The target was the polymerase beta nucleotidyltransferase domain-containing protein from the Parcubacteria group.

Target sequence: MTLEELKYKTKPVFDKYRIKYAGVFGSFARGEEKKDSDMDIMIDYHRPFSLLDLIGLENALKDLLQKKVDIVTENGASKYMKSGMLKDLKVFYGSR

Starting minibinder sequence: SAREIRKRIMKLARRLRRLADFFADNPELQQEVAEFLEYVESNPTEQAISNAERVIRKFKKLKRYAGGEEDEEEERRLRRLRRRQ

Predicted structure:
Amino acid sequence: MTLEELKYKTKPVFDKYRIKYAGVFGSFARGEEKKDSDMDIMIDYHRPFSLLDLIGLENALKDLLQKKVDIVTENGASKYMKSGMLKDLKVFYGSR
Amino acid sequence: SAREIRKRIMKLARRLRRLADFFADNPELQQEVAEFLEYVESNPTEQAISNAERVIRKFKKLKRYAGGEEDEEEERRLRRLRRRQ
């Protein structure tokens, strides 16, 4: 699945949840993913956006993509994720 | 039972509060956790338990990203203890 295909498929869900941007990172971004690996996605969002919304978004993406998705928010992780992880980030929806 | 669900909710809420203390310098995360805790404590259901367990796993992962060498050593120790169960 290309990033353009990923963008096209996920756009209606990200629009619904008012997501500012979404990008892949980790093994999927490096082309090193295994068949059973989670897809690591970083997002930022417009408020309001609750932890329940985050769970709902993960479920919707899991169902849509037929793959486990692990979403990390920019607010939750950006201070702790090193610049190396951000260099692997490939934005496929919206813009940072 | 309803009593068992409430007992599990209280235990999970305490665990999430302790995990959130690690992120005390992030007021937005604190607000998100507080709102989530209100939800689970007001809705003592199996779904709320499942949601709380999922949030706890996410915060454990965030803490691991932030953790140093001591956290790595403790995680290895915990893995060894779990294998012996």
């Amino acid at each position: 699945m290309t990033l353009e295909e990923l963008k096209y498929k996920t756009k209606p869900v990200f629009d619904k949840y008012r997501i500012k941007y979404a990008g892949v990172f980790g093994s999927f971004a490096r082309g090193e993913e295994k068949k059973d690996s989670d897809m690591d996605i970083m997002i930022d969002y417009h408020r309001p956006f609750s932890l329940l919304d985050l769970i709902g978004l993960e479920n919707a993406l899991k169902d849509l993509l037929q793959k486990k998705v692990d979403i990390v928010t920019e607010n939750g992780a950006s201070k702790y994720m090193k610049s190396g992880m951000l260099k692997d980030l490939k934005v496929f929806y919206g813009s940072r | 039972s309803a009593r068992e669900i409430r007992k599990r909710i209280m235990k999970l809420a305490r665990r999430l509060r302790r995990l959130a203390d690690f992120f005390a310098d992030n007021p937005e995360l604190q607000q998100e956790v507080a709102e989530f805790l209100e939800y689970v404590e007001s809705n003592p259901t199996e779904q709320a338990i499942s949601n709380a367990e999922r949030v706890i796993r996410k915060f454990k992962k965030l803490k691991r990203y932030a953790g140093g060498e001591e956290d790595e050593e403790e995680e290895r120790r915990l893995r060894r203890l779990r294998r012996r169960q």

All structures and binding effects described here were computed, not measured.

## Candidate 1

Binder Glu28, which formed a salt bridge with target Arg47 and touched Asn75, became Phe, while Tyr39, resting on target Leu52, became Leu. Predicted binding fell relative to the starting sequence, which remained the working design. Phe28 lay against both former partners, but Leu39 hardly reached Leu52. That lost packing may have mattered, although the two effects could not be separated.

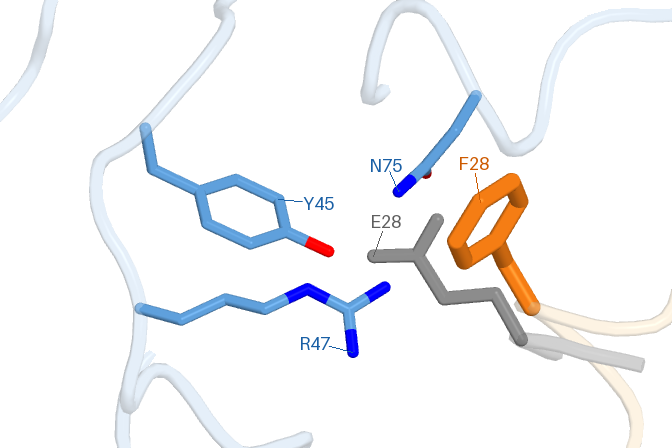
Glu28 to Phe, with the old side chain gray, the new one orange, and target Tyr45, Arg47 and Asn75 blue. These views use one predicted model apiece and draw its polar contacts as dashes; the text follows the consensus of the predictions, so the two can differ.

## Candidate 2

The binder changes were Lys61 to Arg and Tyr65 to Trp. The lysine had paired with target Asp40 and Asp70, and the tyrosine had touched target Met81. In the model, the binder appeared to bind more tightly, and both changes entered the working design.

Arg61 kept both salt bridges, while Trp65 reached target Phe25, Val72, Ala77, Met81 and Met85. The larger ring plausibly covered this hydrophobic patch better, but neither change was tested alone.

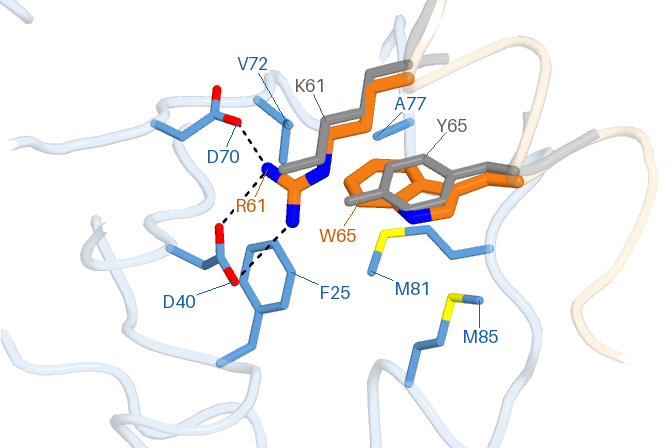
Lys61 to Arg and Tyr65 to Trp, with target Phe25, Asp40, Asp70, Val72, Ala77, Met81 and Met85.

## Candidate 3

Binder Arg54 made a salt bridge to target Glu58 and a hydrogen bond to Asn59. With Arg54 to Asn, the binder was expected to bind about as tightly, and Arg stayed. Asn54 hydrogen-bonded to Glu58 while contacts around target Asn75 and Tyr80 rearranged, suggesting that this charge pair was dispensable.

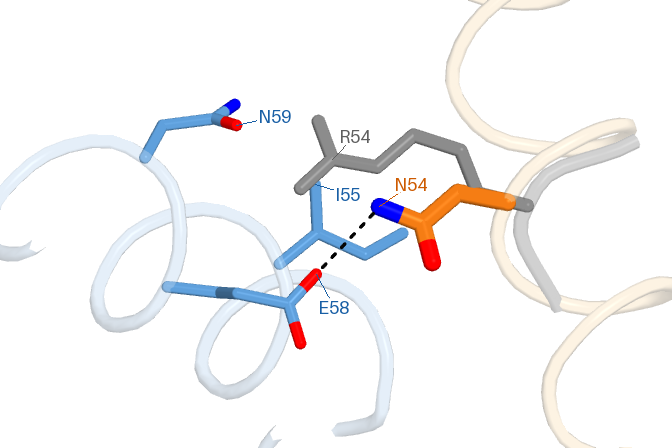
Arg54 to Asn, beside target Ile55, Glu58 and Asn59.

## Candidate 4

Phe59, in the binder's third helix, only grazed target Leu51. Were Phe59 to Leu adopted, the model indicated, the target would be held more tightly, so the change was carried forward. Leu59 had no lasting target contact, but binder Asp25 and Glu32 gained hydrogen bonds to target Tyr80 and Asn75, respectively. The benefit may have been indirect, perhaps through how the binder's helices settled together.

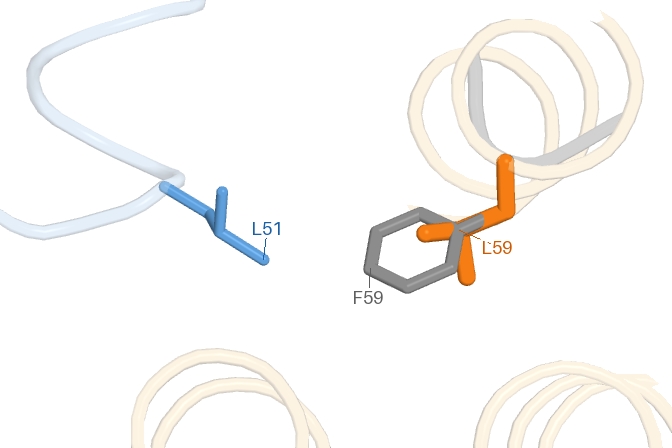
Phe59 to Leu, near target Leu51.

## Candidate 5

Phe36, in the binder's second helix, lay against target Leu51 and Leu52. Phe36 to Gln sent predicted binding far below that of the working design. Gln36 scarcely met Leu52, the binder shifted, and its Phe23 and Asp25 lost contacts with target Tyr80. A polar amide was probably a poor replacement for a ring covering two leucines.

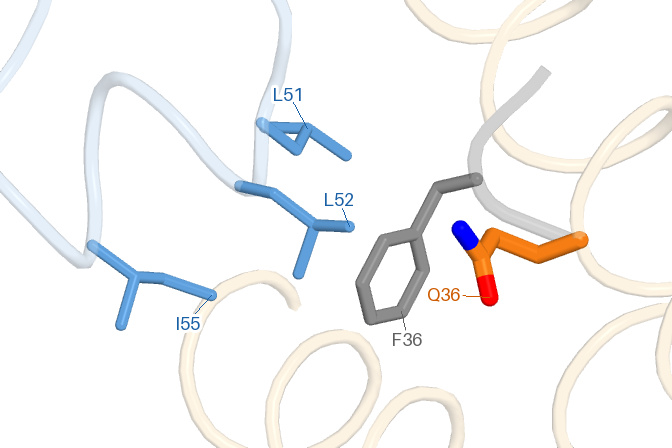
Phe36 to Gln, with target Leu51, Leu52 and Ile55.

## Candidate 6

Binder Gly68 had no stable contact with the target. With Gly68 to Val, the modelled binder appeared to bind just as tightly, and Gly was retained. Valine found no partner either, so its added hydrophobic surface presumably had nothing to cover.

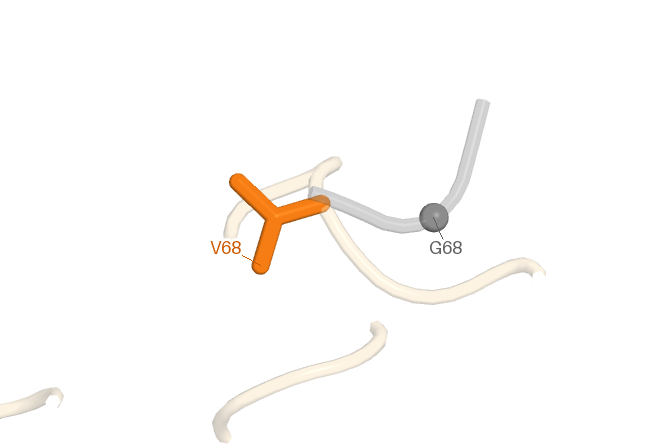
Gly68 to Val, with the old binder overlaid on the new pose and no target residue close enough to draw.

## Candidate 7

This candidate combined Gln31 to Arg, at a binder position without a steady partner, with Phe36 to Gln, at the contact with target Leu51 and Leu52. It was expected to bind far less tightly than the working design. Arg31 engaged nothing consistently, Gln36 only brushed Leu52, and the binder shifted again. The change at position 36 had done similar damage alone and likely explained the loss.

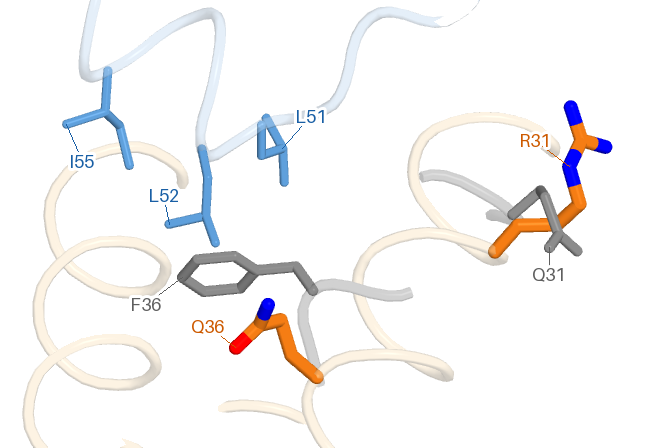
Gln31 to Arg and Phe36 to Gln, with target Leu51, Leu52 and Ile55.

## Candidate 8

The changes were Asp25 to His and Lys58 to Glu. Asp25, in a binder loop, had bonded to target Lys79 and Tyr80. Binder Lys58 had touched target Leu54, formed salt bridges with Glu58 and Asp70, and hydrogen-bonded to the Ile71 backbone. If both were adopted, the prediction ran, the target would be held far more weakly.

The binder could not be placed reliably, leaving its new contacts unknown. A carboxylate facing two target acids would plausibly be repelled, but losing the salt bridge to Lys79 could also have contributed.

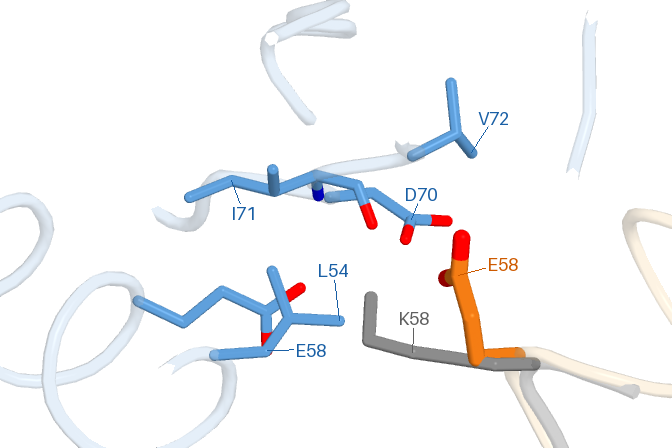
Lys58 to Glu, overlaid on the earlier design's pose, with target Leu54, Glu58, Asp70, Ile71 and Val72.

## Candidate 9

In the working design, Trp65 contacted target Phe25, Val72, Ala77, Tyr80, Met81 and Met85. Trp65 to Val lowered predicted binding, and Trp stayed. Valine reached only Met85, which suggested that hydrophobicity alone was insufficient and the side chain also needed to span the patch.

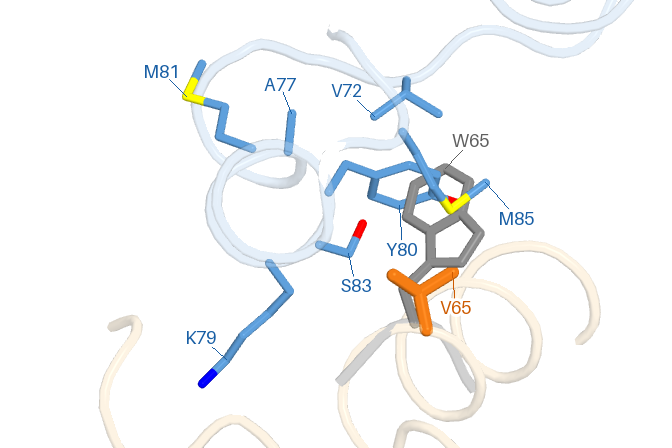
Trp65 to Val, with target residues including Val72, Ala77, Tyr80, Met81 and Met85.

## Candidate 10

Binder Tyr39 leaned on target Leu52. With Tyr39 to His, the binder appeared in the model to hold on equally well, and the change was not kept. Histidine preserved the Leu52 contact, so a smaller ring seemed adequate here.

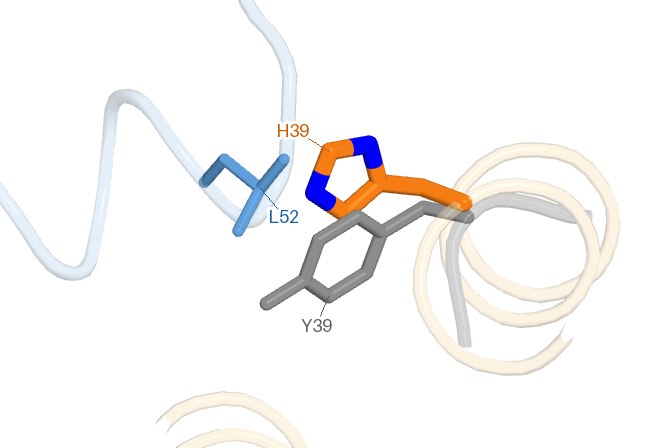
Tyr39 to His, beside target Leu52.

## Candidate 11

Gln31 to Arg and Gly68 to Val altered two binder positions that lacked steady target contacts. The binder was expected to bind about as tightly, leaving the working design unchanged. Neither new side chain engaged the target, probably because both lay outside the interface.

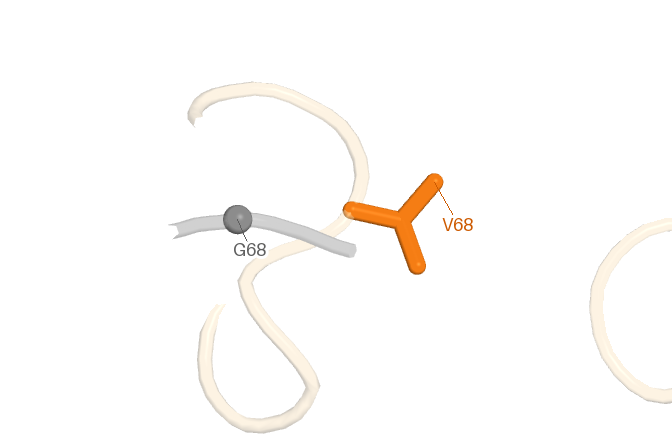
Gly68 to Val, with the old binder superimposed on the new pose and no target residue within drawing range.

## Candidate 12

Binder Glu32 hydrogen-bonded to target Tyr45 and Asn75 and touched Leu51. Were Glu32 to Leu adopted, the predicted hold on the target would be much the same, so Glu stayed. Leu32 sat against target Ser50 and Leu51, while binder Glu28 picked up a bond to Tyr45. These gains may have offset the lost contacts.

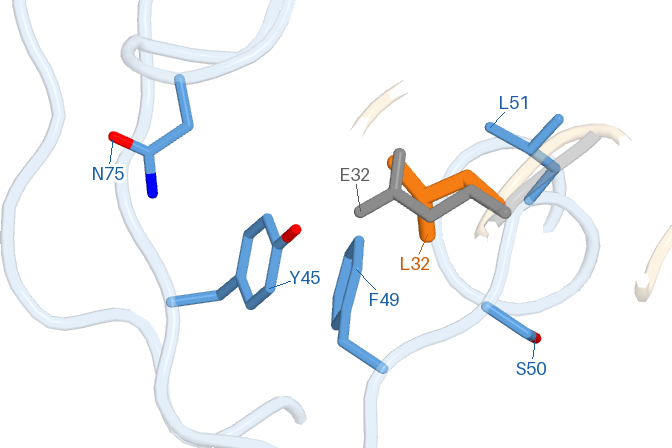
Glu32 to Leu, with target Tyr45, Phe49, Ser50, Leu51 and Asn75.

## Candidate 13

Binder Glu28 paired with target Arg47 and rested against Asn75. Glu28 to Thr left predicted binding level with the working design and was not retained. Threonine kept the Asn75 contact without the salt bridge, implying that this charge pair contributed little.

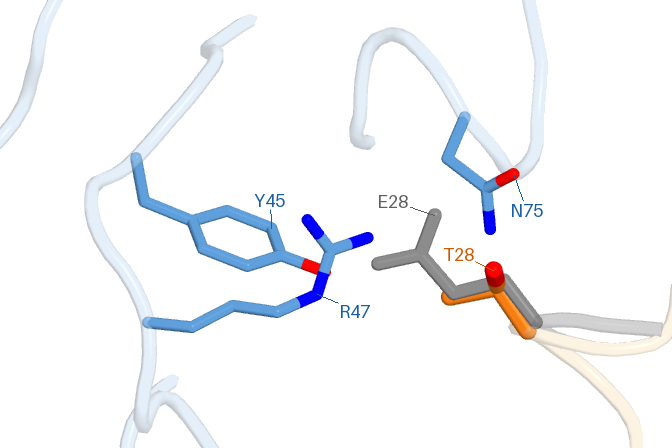
Glu28 to Thr, near target Tyr45, Arg47 and Asn75.

## Candidate 14

Binder Glu69 made only glancing contact with target Lys82. With Glu69 to Leu, computed binding appeared about as tight, and Glu remained. Leucine settled against target Tyr80, Met81 and Lys82; the contacts did not explain why this extra packing brought no gain.

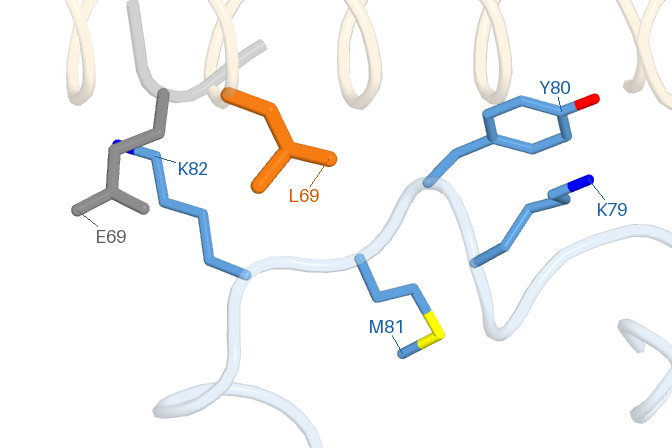
Glu69 to Leu, with the old binder overlaid on the new pose, beside target Lys79, Tyr80, Met81 and Lys82.

## Candidate 15

Binder Glu28, which contacted target Arg47 and Asn75, became Ser, and Phe36, which covered target Leu51 and Leu52, became Tyr. The binder was expected to bind far less tightly than the working design. Ser28 hydrogen-bonded to Asn75, while Tyr36 kept only Leu52. Since threonine had been tolerated at position 28, suspicion fell on the tyrosine's hydroxyl near a nonpolar surface, though that change was never isolated.

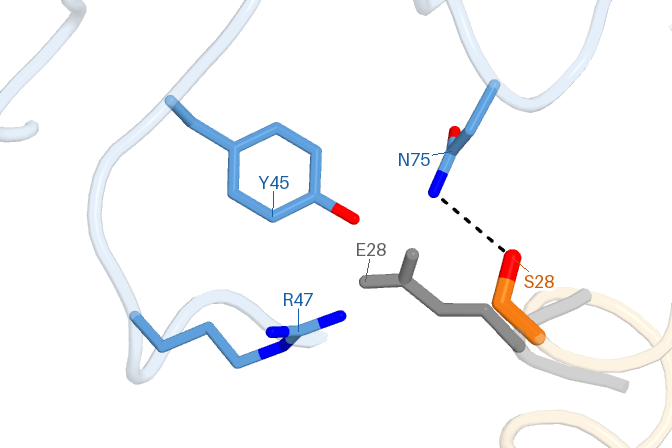
Glu28 to Ser, with target Tyr45, Arg47 and Asn75.

## Candidate 16

Binder Leu62 nestled against target Gly76 and Ala77. Adopting Leu62 to Gln would, by the prediction, leave the target more weakly held, so Leu stayed. Gln62 retained only Gly76, and other binder contacts with target Ala77 and Tyr80 disappeared. Glycine and alanine offer no side-chain hydrogen bonds, which probably made this spot unsuitable for an amide.

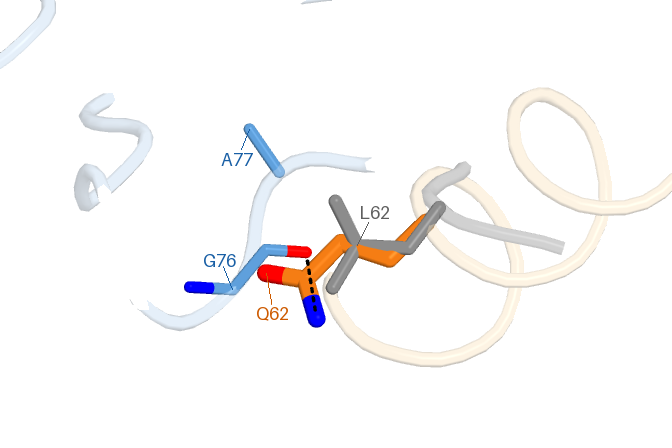
Leu62 to Gln, beside target Gly76 and Ala77.

## Candidate 17

Leu62 to Glu altered the same binder contact with target Gly76 and Ala77. Predicted binding dropped relative to the working design. Glu62 touched only Ala77, and binder Trp65 lost target Phe25. Both polar replacements thus suggested that this position needed a nonpolar side chain, which sheds water more cheaply.

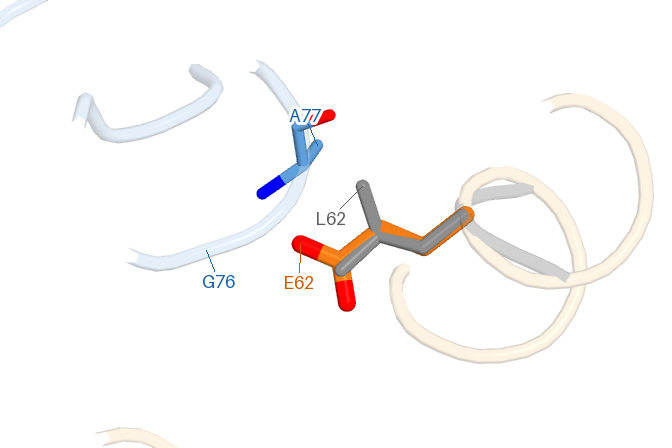
Leu62 to Glu, beside target Gly76 and Ala77.

## What the predictions favored

The best design overall was candidate 4, carrying Phe59 to Leu, Lys61 to Arg and Tyr65 to Trp. It was predicted to bind more tightly than the starting design, with a confidently modelled interface.

Final sequence: SAREIRKRIMKLARRLRRLADFFADNPELQQEVAEFLEYVESNPTEQAISNAERVIRKLKRLKRWAGGEEDEEEERRLRRLRRRQ

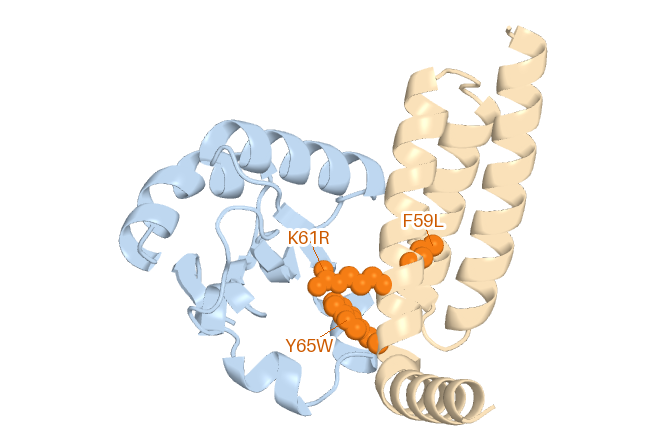
The final complex, with the target pale blue, the binder pale orange, and side chains that differ from the start as orange spheres.

The predictions favored three hydrophobic anchors on the binder: Phe36 over target Leu51 and Leu52, Leu62 against target Gly76 and Ala77, and a large aromatic, Trp65, across the patch around target Met81 and Met85. Leucine was preferred to phenylalanine at binder position 59, apparently for indirect reasons.

Beside these anchors, the positive charges of binder Lys58 and Arg61 met the acidic surface formed by target Asp40, Glu58 and Asp70, and binder Asp25 paired with target Lys79, although their individual contributions were not established. Binder positions 28, 31, 32, 39, 54, 68 and 69 each tolerated a replacement without gain.

The predictions argued against polar groups at binder positions 36 and 62, a small side chain at 65, and reversing the charge at 58 while removing the acid at 25.